The binder covered a largely helical face of a Crp/Fnr family transcriptional regulator from Bacteroidota. This surface comprised a helix near the N-terminus, the loop after it, a neighbouring turn between strands and part of a later helix. All structures, and all gains, losses and neutral effects described here, were computed rather than measured.

Target sequence: MIKSEGSATGADIDQLCALFDRFHPTGKLVRQHLARHVELLSVPKGSLLLRSGTLCTHIYFIKSGLLRGFITEGERDITTWFTVEGEIVAAISSFILQKPTIENIQAVEDCTLLAIAYKDLDELYLKYPSFNITGRKIAELYYTLAENRSFIIRLQKAENKYALFLQHYGHLANRVSQKNIASFLGIATETLSRVRRKASGR

Starting antibody Fv: VH: QVQLQESGPGLVKPSETLSLTCAVSGYPIKLLDILGWIRQPPGKGLEWIGSIIAGDITYYNPSLKSRVTISVDTSKNQFSLKLSSVTAADTAVYYCAGDILLESELVNWGQGTLVTVSS VL: QSVLTQPPSVSAAPGQKVTISCSGSSSNSGDRSISWYQQLPGTAPKKLIYDDSKRPSGIPDRFSGSKSGTSATLGITGLQTGDEADYYCGTVDDDLTVVFGGGTKLEIK

Computed backbone of the complex, before any changes:
């Protein structure tokens, strides 16, 4: 299973700071805090990073690999999101509210993650007020993406759903199963197969 | 191997809009990637035009801000520059580049394309 | 409002060492990361140094960077004729504005 590899390396922390610097300049004290608290994790393909009914205690940056979120309804596995290397991920309502999640988070590929606990991230916001600018801009961005996912799900025609999926997720389309794509789009696997063949210009 | 390639008209008339596209190959543009445009007038130094986080957050050089639009099309793995109301002062080599905030190891630049503003 | 000042030119003989300075405005934090770029004639700039002193993969260790306060320095040892180029420093302002220095022409005599 999931293995803690210990503290993140200096290169890993540089990568996180480069990410944060895209939103607001990161100071050296923030960097030092991250270096003390960020952990490196290995998550094997197929493993659950987070199980439904548990608390999401950490937020993650994906160094490599692909994660999906899903919920279950009876026997149905309903894929709710995909996230790849270079992105930030959590079961966000559980992480923010510190309440049990309804989501599962699964490694679709072997993943290497950088993780920081809620408490240690909250300390950054309290100690370094300018880091709240970074947090706000990141949250606003991911909020708009959640809204866009809602639009994709609400479209009626499978062709339009798949076209918009390729527009937003084309970079990962060949890294996930047809079953999970169909689940994400809310269409039958057979419908996706027909739409996908038509879209490839057979 | 990641490559960036500028394309667009090499000649633009004054008062018109300069429009360039940067095609990215070997690397799919991801949500939090930052991409940018830099120009260099002949014989002069580098001038940053603007940057975009692919999730549609933009930063522009204040001196150009009123005339600049940068956008991303992740489905085509491309990003673009539009500079309106051009004059001869906008004649330059235009470069696209990835991760231009200067704090990371990876800044890939295109080869550059000369855009001349002339009647 | 950040301004990065570089000398217009420097020169040195093959095999020697040269340094190129990059001075920032005192009105901004001196804690900003500095990058350095080499532009060979007729080519796009190439990053030599990032985060003050780090080298991207493939950049030889005879290129070095350092920073003290608002002043940064690019060092080049073992000068070769192929090092004749323009060199730029760059940084990011508090407003996430990217700023380049005016450039320094290195001549190998």
């Amino acid at each position: 299973m999931i293995k803690s590899e210990g503290s993140a390396t200096g290169a890993d922390i540089d990568q996180l700071c480069a990410l944060f610097d895209r939103f607001h300049p990161t100071g050296k004290l923030v960097r030092q805090h991250l270096a003390r608290h960020v952990e490196l994790l290995s998550v094997p393909k197929g493993s659950l990073l987070l199980r439904s009914g548990t608390l999401c205690t950490h937020i993650y940056f994906i160094k490599s690999g692909l994660l999906r979120g899903f919920i279950t309804e009876g026997e149905r596995d309903i894929t709710t999101w995909f996230t790849v290397e270079g992105e930030i991920v959590a079961a966000i309502s559980s992480f923010i509210l510190q309440k049990p999640t309804i989501e599962n988070i699964q490694a679709v590929e072997d993943c290497t993650l950088l993780a920081i606990a809620y408490k240690d991230l909250d300390e950054l916001y309290l100690k370094y007020p300018s880091f709240n600018i970074t947090g706000r801009k990141i949250a606003e961005l991911y909020y708009t993406l959640a809204e866009n996912r809602s639009f994709i799900i609400r479209l009626q025609k499978a062709e339009n759903k798949y076209a918009l999926f390729l527009q937003h997720y084309g970079h990962l389309a060949n890294r996930v199963s047809q079953k999970n794509i169909a689940s994400f789009l809310g269409i039958a696997t057979e419908t996706l197969s027909r739409v996908r063949r038509k879209a490839s210009g057979r | 191997q990641v490559q960036l390639q500028e394309s667009g008209p090499g000649l633009v008339k004054p008062s018109e809009t300069l429009s360039l596209t940067c095609a990215v190959s070997g690397y799919p543009i991801k949500l939090l990637d930052i991409l940018g445009w830099i120009r260099q007038p002949p014989g002069k130094g580098l001038e940053w035009i603007g940057s975009i986080i692919a999730g549609d957050i933009t930063y522009y050089n204040p001196s150009l801000k009123s005339r600049v639009t940068i956008s991303v099309d992740t489905s085509k793995n491309q990003f673009s520059l539009k500079l309106s109301s051009v004059t001869a002062a906008d004649t330059a080599v235009y470069y696209c580049a990835g991760d231009i905030l200067l704090e990371s190891e990876l800044v890939n630049w295109g080869q550059g394309t000369l855009v001349t503003v002339s009647s | 409002q950040s301004v990065l000042t570089q000398p217009p030119s420097v020169s040195a003989a093959p095999g020697q060492k040269v340094t190129i300075s990059c001075s920032g405005s005192s009105s901004n934090s001196g804690d900003r990361s500095i990058s350095w770029y080499q532009q060979l004639p007729g080519t796009a700039p190439k990053k030599l140094i990032y985060d003050d002193s780090k080298r991207p993969s493939g950049i030889p260790d005879r290129f070095s960077g350092s920073k003290s306060g608002t002043s940064a320095t690019l060092g080049i040892t073992g000068l070769q004729t192929g090092d004749e180029a323009d060199y730029y420093c760059g940084t990011v302002d508090d407003d996430l504005t990217v700023v380049f220095g005016g450039g320094t022409k290195l001549e190998i005599k």

Numbering is sequential along each chain and follows no antibody scheme. Binder residues carry VH or VL, and residues without a prefix belong to the target. Each mutant was made from and compared with the reference, the best design up to that point.

The first mutant was VH G55F/I57E/E103S. In CDR-H2, VH G55 grazed L141 and VH I57 lay against F23 and L141, while VH E103 in CDR-H3 sat near the like-charged D21. Our model suggested that the combination greatly hindered recognition of the target, and it was dropped. The mutant could not be placed reliably. A bulky ring and a carboxylate may have fitted poorly beside the hydrophobic F23 and L141, though no mutation was tested alone.

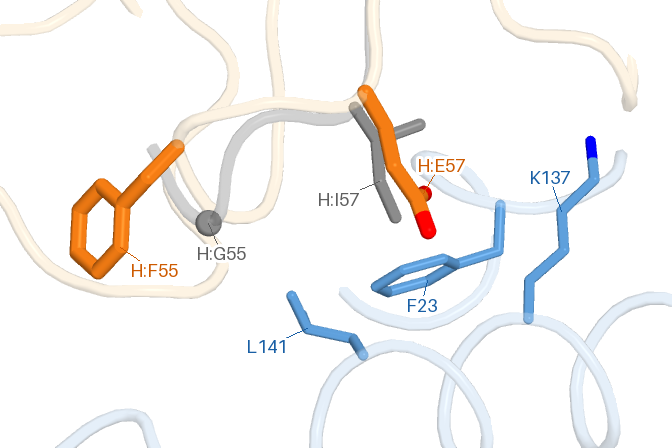
VH I57E and G55F laid onto the reference pose near F23, K137 and L141, with old side chains gray, new ones orange and target residues blue. Here and below, any dashes link polar atoms that lie close in one sampled model; the text counts only contacts that most of the models share.

VH D99S with VL D31L/K54D came next. VH D99 formed a salt bridge with R22, VL D31 had no lasting contact, and VL K54 paired with D14 while lying near R31. This mutant was predicted to bind far less avidly than the reference, which stayed. Its position on the target was uncertain. Removing both salt bridges and setting an aspartate opposite D14 could explain the loss.

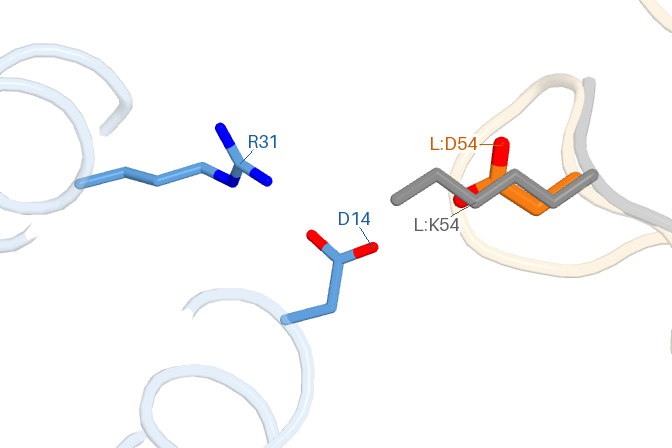
VL K54D laid onto the reference pose beside D14 and R31.

VH G55A/D99E with VL L96N changed the glycine at the edge of L141, the aspartate paired with R22, and a CDR-L3 leucine resting on F23, H24 and P25. The predicted affinity was higher, and this mutant became the reference. VH A55 now packed against L141, VH E99 kept the salt bridge and added a backbone hydrogen bond with R22, and VL N96 hydrogen-bonded to the F23 backbone. VH L101 also gained contact with Q15 and L19, while VH L31 lost Y142 and L145. A methyl filling a small gap and polar groups meeting their partners may both have helped, but the credit could not be divided.

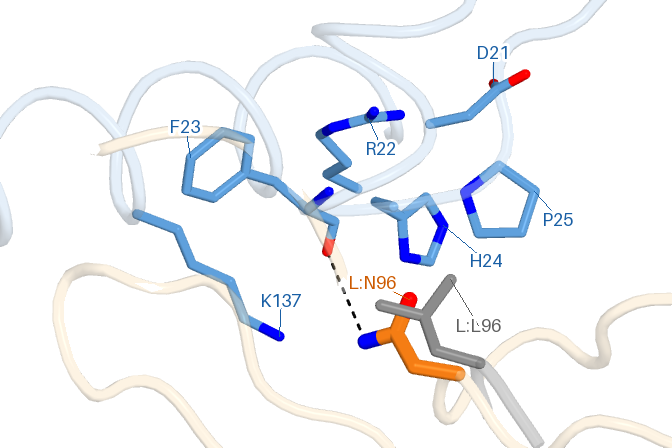
VL L96N with target residues D21 to P25 and K137.

VH K30V replaced a CDR-H1 lysine that formed a salt bridge with E85 and lay close to the positive R175. Per the model, it probably impaired recognition, and the lysine was kept. Valine only brushed E85. Being short and uncharged, it could not replace the ion pair, which apparently mattered more than any repulsion from R175.

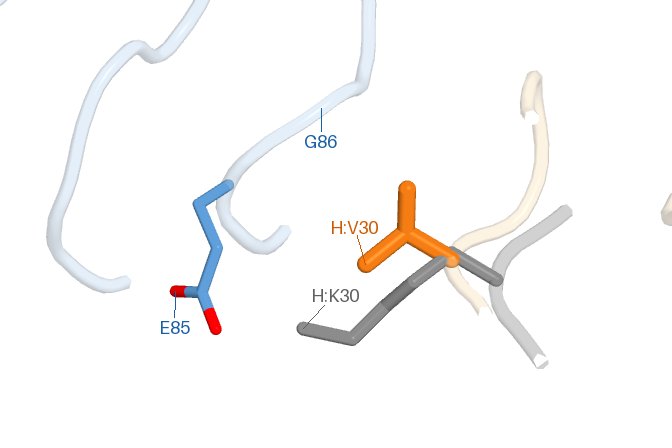
VH K30V beside E85 and G86.

VH S104A altered a CDR-H3 serine with no persistent target contact. Its computed effect on binding was essentially nil, and it was not carried forward. Alanine also stayed clear of the target, although VH L101 picked up packing against Q15. The serine hydroxyl seemed to contribute little.

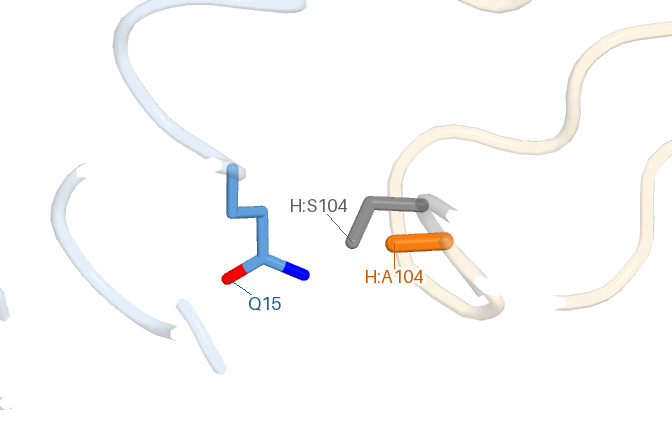
VH S104A shown with Q15.

VH I34V/I53R/Y59R changed residues clustered around R22. VH I34 lay against it, VH I53 against both R22 and F23, and VH Y59 hydrogen-bonded to its backbone. Our model suggested that the set severely hindered recognition, so the reference stood. No dependable binding mode emerged. The new arginines plausibly repelled R22 while removing nonpolar packing, though the separate effects were unknown.

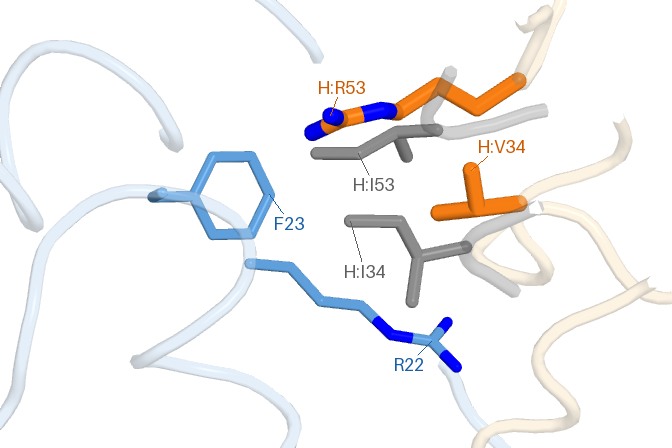
VH I53R and I34V near R22 and F23.

VL V92R replaced a CDR-L3 valine that only skimmed P25. The mutant was expected to bind about as well as the reference and was set aside. The arginine hydrogen-bonded to the D21 backbone, VL N96 bonded to the R22 backbone and VH L31 regained Y142, but VL D94 lost its backbone hydrogen bond with H24. These changes may have roughly cancelled.

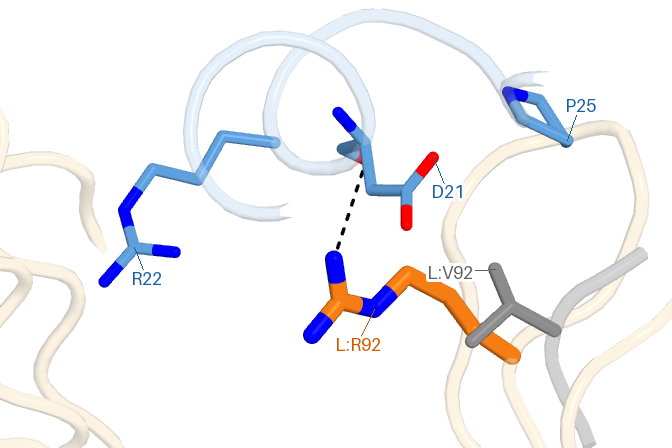
VL V92R with D21, R22 and P25.

VH E99Q took the charge off the glutamate that held R22 by a salt bridge and a backbone hydrogen bond. The modelled affinity was about the same, and glutamate stayed. Glutamine made only faint contact with R22. Elsewhere VH K30 settled against E85 and framework residue VH T74 bonded to the Q167 backbone, while VH L31 lost E87. Either these shifts compensated or the salt bridge was worth less than it looked, as can happen when charges must shed water to pair.

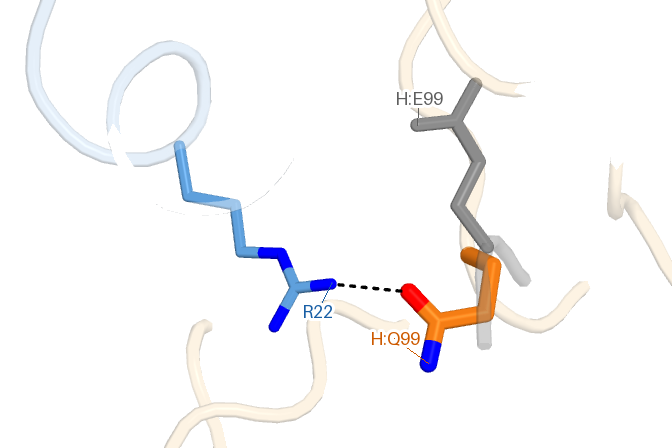
VH E99Q beside R22.

VH K30N with VL D52R/K54R altered the salt-bridge partners of E85, K28 and D14, respectively. Per the model, this probably impaired recognition severely, and none of the mutations was retained. The complex could not be modelled with confidence. Asparagine could not form the ion pair with E85, and VL R52 would have faced the like-charged K28. These seemed likelier causes than VL K54R, which conserved charge.

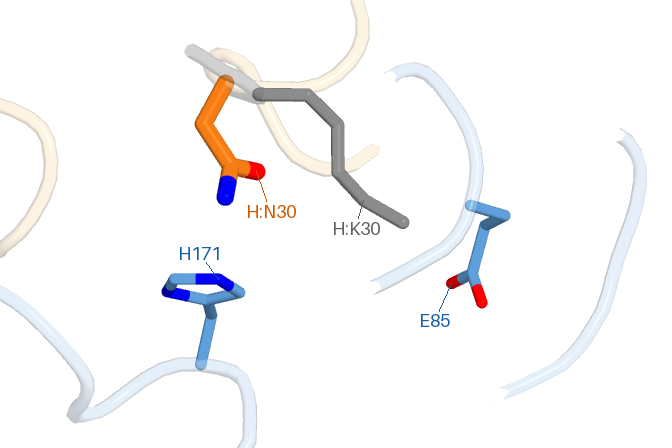
VH K30N laid onto the reference pose near E85 and H171.

VL R32Y exchanged a CDR-L1 arginine that rested against P25. Its predicted effect was to reduce binding, so arginine remained. Tyrosine still met P25 and VH I57 gained F23, but the backbone hydrogen bonds of VH L101 with Q15 and VL D94 with H24 disappeared. The rigid ring may have nudged the interface, although the contacts did not clearly explain the result.

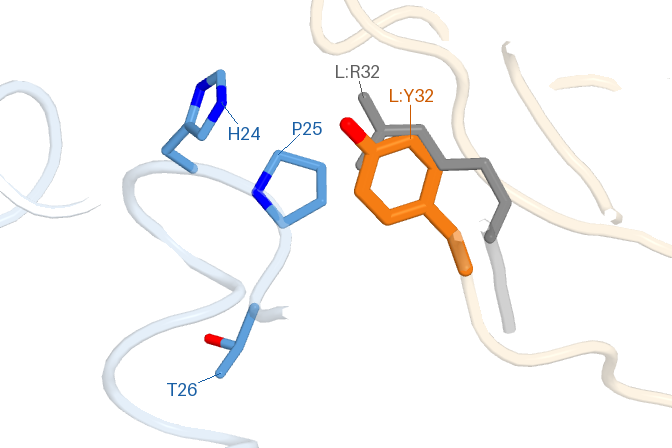
VL R32Y with H24, P25 and T26.

VH I53P/S104G with VL D93N changed the isoleucine covering R22 and F23, a serine away from the target, and an aspartate at the fringe of P25. Our model suggested that these mutations strongly hindered recognition, and they were discarded. No trustworthy pose was found. Proline was a natural suspect, since it restricts the backbone and would shrink the cover over R22 and F23, but glycine could also have loosened CDR-H3.

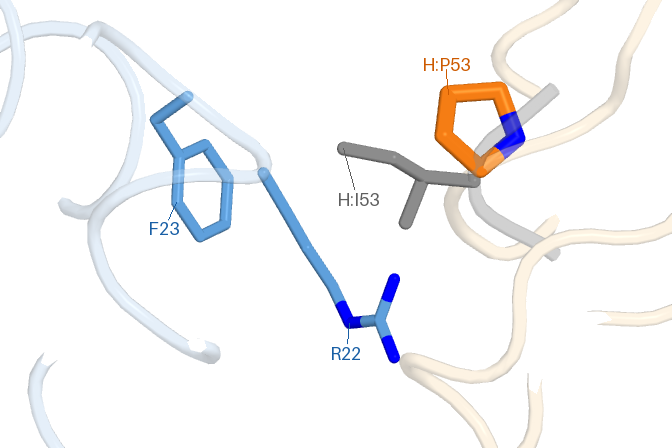
VH I53P next to R22 and F23.

VH L32M replaced a CDR-H1 leucine that touched L19 and made a backbone hydrogen bond with R22. The mutant was predicted to bind more avidly and became the reference. Methionine kept both interactions and also reached F23, L141 and Y142. Nearby, VH I57 gained F23, and the hydrogen bond with Q15 passed from VH L101 to VH L102. The longer, unbranched side chain probably extended further into the hydrophobic patch between the helices.

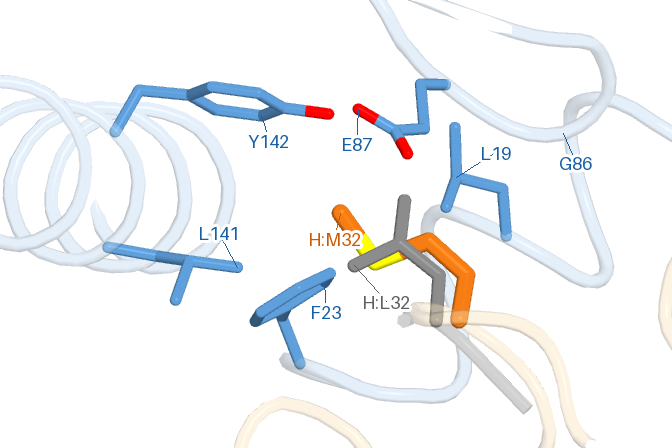
VH L32M among L19, F23, G86, E87, L141 and Y142.

VH L101F enlarged a CDR-H3 leucine nestled among A18, L19, R22, F61 and G86. The computed affinity was lower, and the reference was unchanged. Of those partners phenylalanine kept only G86, while picking up Q15. New CDR-H1 contacts with H171 and L145 came with losses at E87 and F23. The ring appeared too broad or stiff for the recess that leucine had occupied.

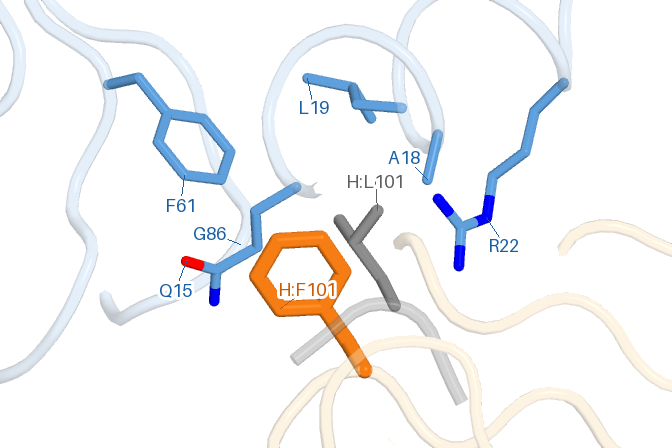
VH L101F with Q15, A18, L19, R22, F61 and G86.

VH I34L/L101M/S104A combined changes to the isoleucine against R22, the leucine in that recess and the non-contacting serine. Per the model, it probably left recognition intact, and it was not adopted. VH L34 still lay against R22, but VH M101 only grazed Q15 and VH A104 just reached A18. VH L102 gained L19 while losing Q15 and E85. The contacts did not readily explain why leaving the recess cost so little.

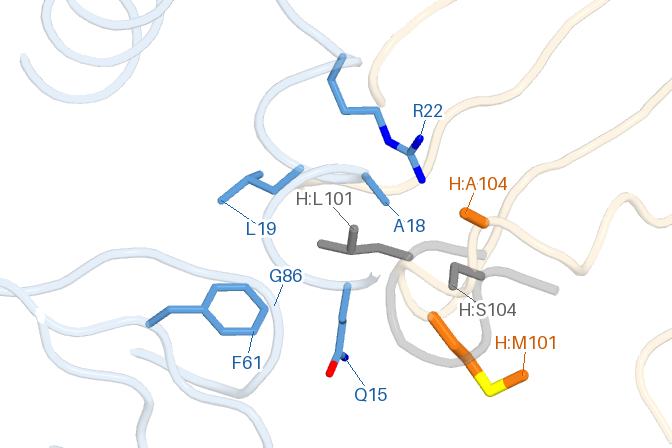
VH L101M and S104A near Q15, A18, L19, R22, F61 and G86.

VH L35F/I57L/L101M changed a CDR-H1 leucine with no regular target contact, the isoleucine on F23 and L141, and again the leucine in the recess. Its predicted effect was to improve binding, and it became the reference. This time VH M101 lay against L19, R22, F61 and G86 and made a backbone hydrogen bond with Q15. VH L57 touched only F23, and VH F35 stayed off the target. VH P28, K30 and L31 all gained contact with H171, while VH M32 lost F23. VH F35 may have reshaped the loops indirectly, but no mutation was isolated, and the earlier mutant containing VH L101M had shown no gain.

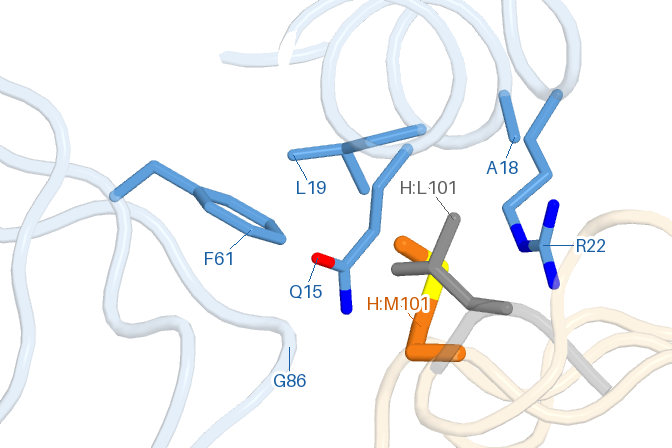
VH L101M with Q15, A18, L19, R22, F61 and G86.

VH M32L restored leucine where methionine now touched L19, G86, E87, L141 and Y142 and made a backbone hydrogen bond with R22. Our model suggested that the reversion hindered recognition, so methionine stayed. Leucine kept L19, Y142 and the hydrogen bond but lost G86, E87 and L141. Methionine was thus preferred in both backgrounds, supporting the idea that its reach mattered.

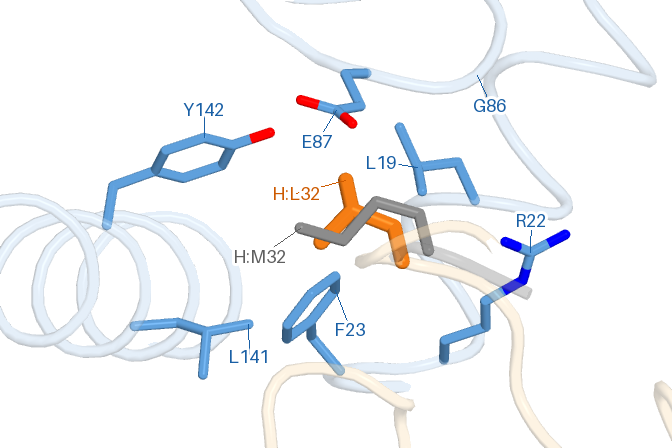
VH M32L among L19, R22, F23, G86, E87, L141 and Y142.

VH I34L, now on its own, swapped the isoleucine against R22 for its isomer. The mutant was expected to bind about as well as the reference and was not kept. Leucine made the same contact, while VH L31 lost H171. Either branching pattern seemed able to cover the arginine.

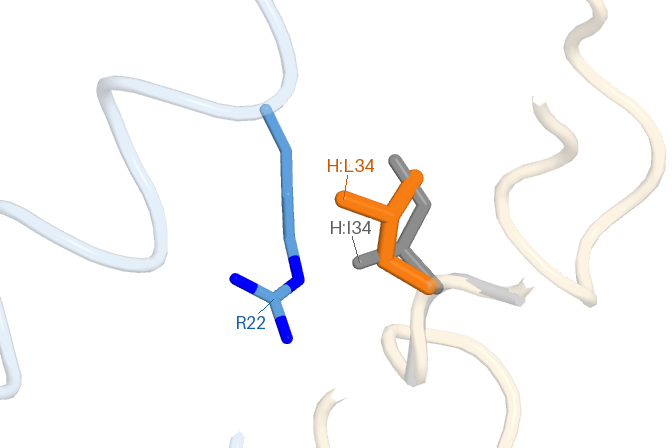
VH I34L beside R22.

The best design overall carried VH L32M/L35F/G55A/I57L/D99E/L101M and VL L96N. It was predicted to bind far better than the starting Fv, with a confidently modelled interface.

Final sequence: VH: QVQLQESGPGLVKPSETLSLTCAVSGYPIKLMDIFGWIRQPPGKGLEWIGSIIAADLTYYNPSLKSRVTISVDTSKNQFSLKLSSVTAADTAVYYCAGEIMLESELVNWGQGTLVTVSS VL: QSVLTQPPSVSAAPGQKVTISCSGSSSNSGDRSISWYQQLPGTAPKKLIYDDSKRPSGIPDRFSGSKSGTSATLGITGLQTGDEADYYCGTVDDDNTVVFGGGTKLEIK

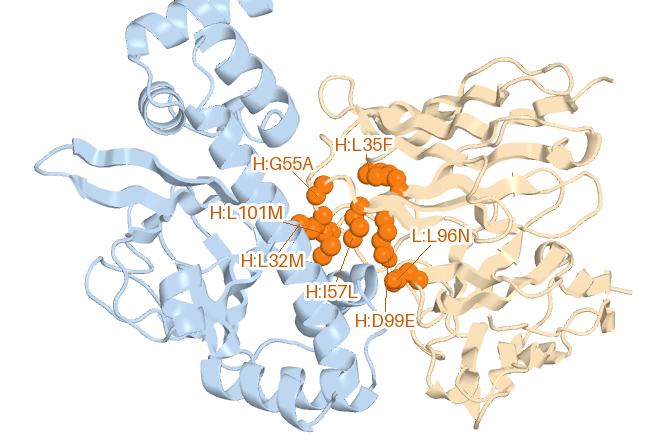
The whole final complex, with the target pale blue, the binder pale orange and side chains that differ from the start as orange spheres.

On this target, the predictions favored flexible nonpolar side chains around L19, R22, F23 and L141. The clearest case was methionine at VH 32, reaching toward L141 and Y142. VH 101 took leucine or methionine beside L19 and F61, and VH 34 took isoleucine or leucine against R22. VH I53 and Y59 completed the cover of R22 and changed only in heavily disfavored combinations. VH F35, A55 and L57 and the polar VL N96 were supported only as parts of favored sets.

Around this core, the predictions favored lysine at VH 30 for E85 and arginine over tyrosine at VL 32 beside P25. They were also consistent with keeping VL D52 opposite K28 and VL K54 opposite D14. VH 99 tolerated glutamate or glutamine, and VH 104 and VL 92 each accepted a substitution with little predicted effect. The changes to avoid were phenylalanine at VH 101, leucine at VH 32 and loss of the E85 salt bridge. On the weaker evidence of combined mutations, so were bulk or charge beside F23 and L141, proline at VH 53, and like charges facing R22, K28 or D14.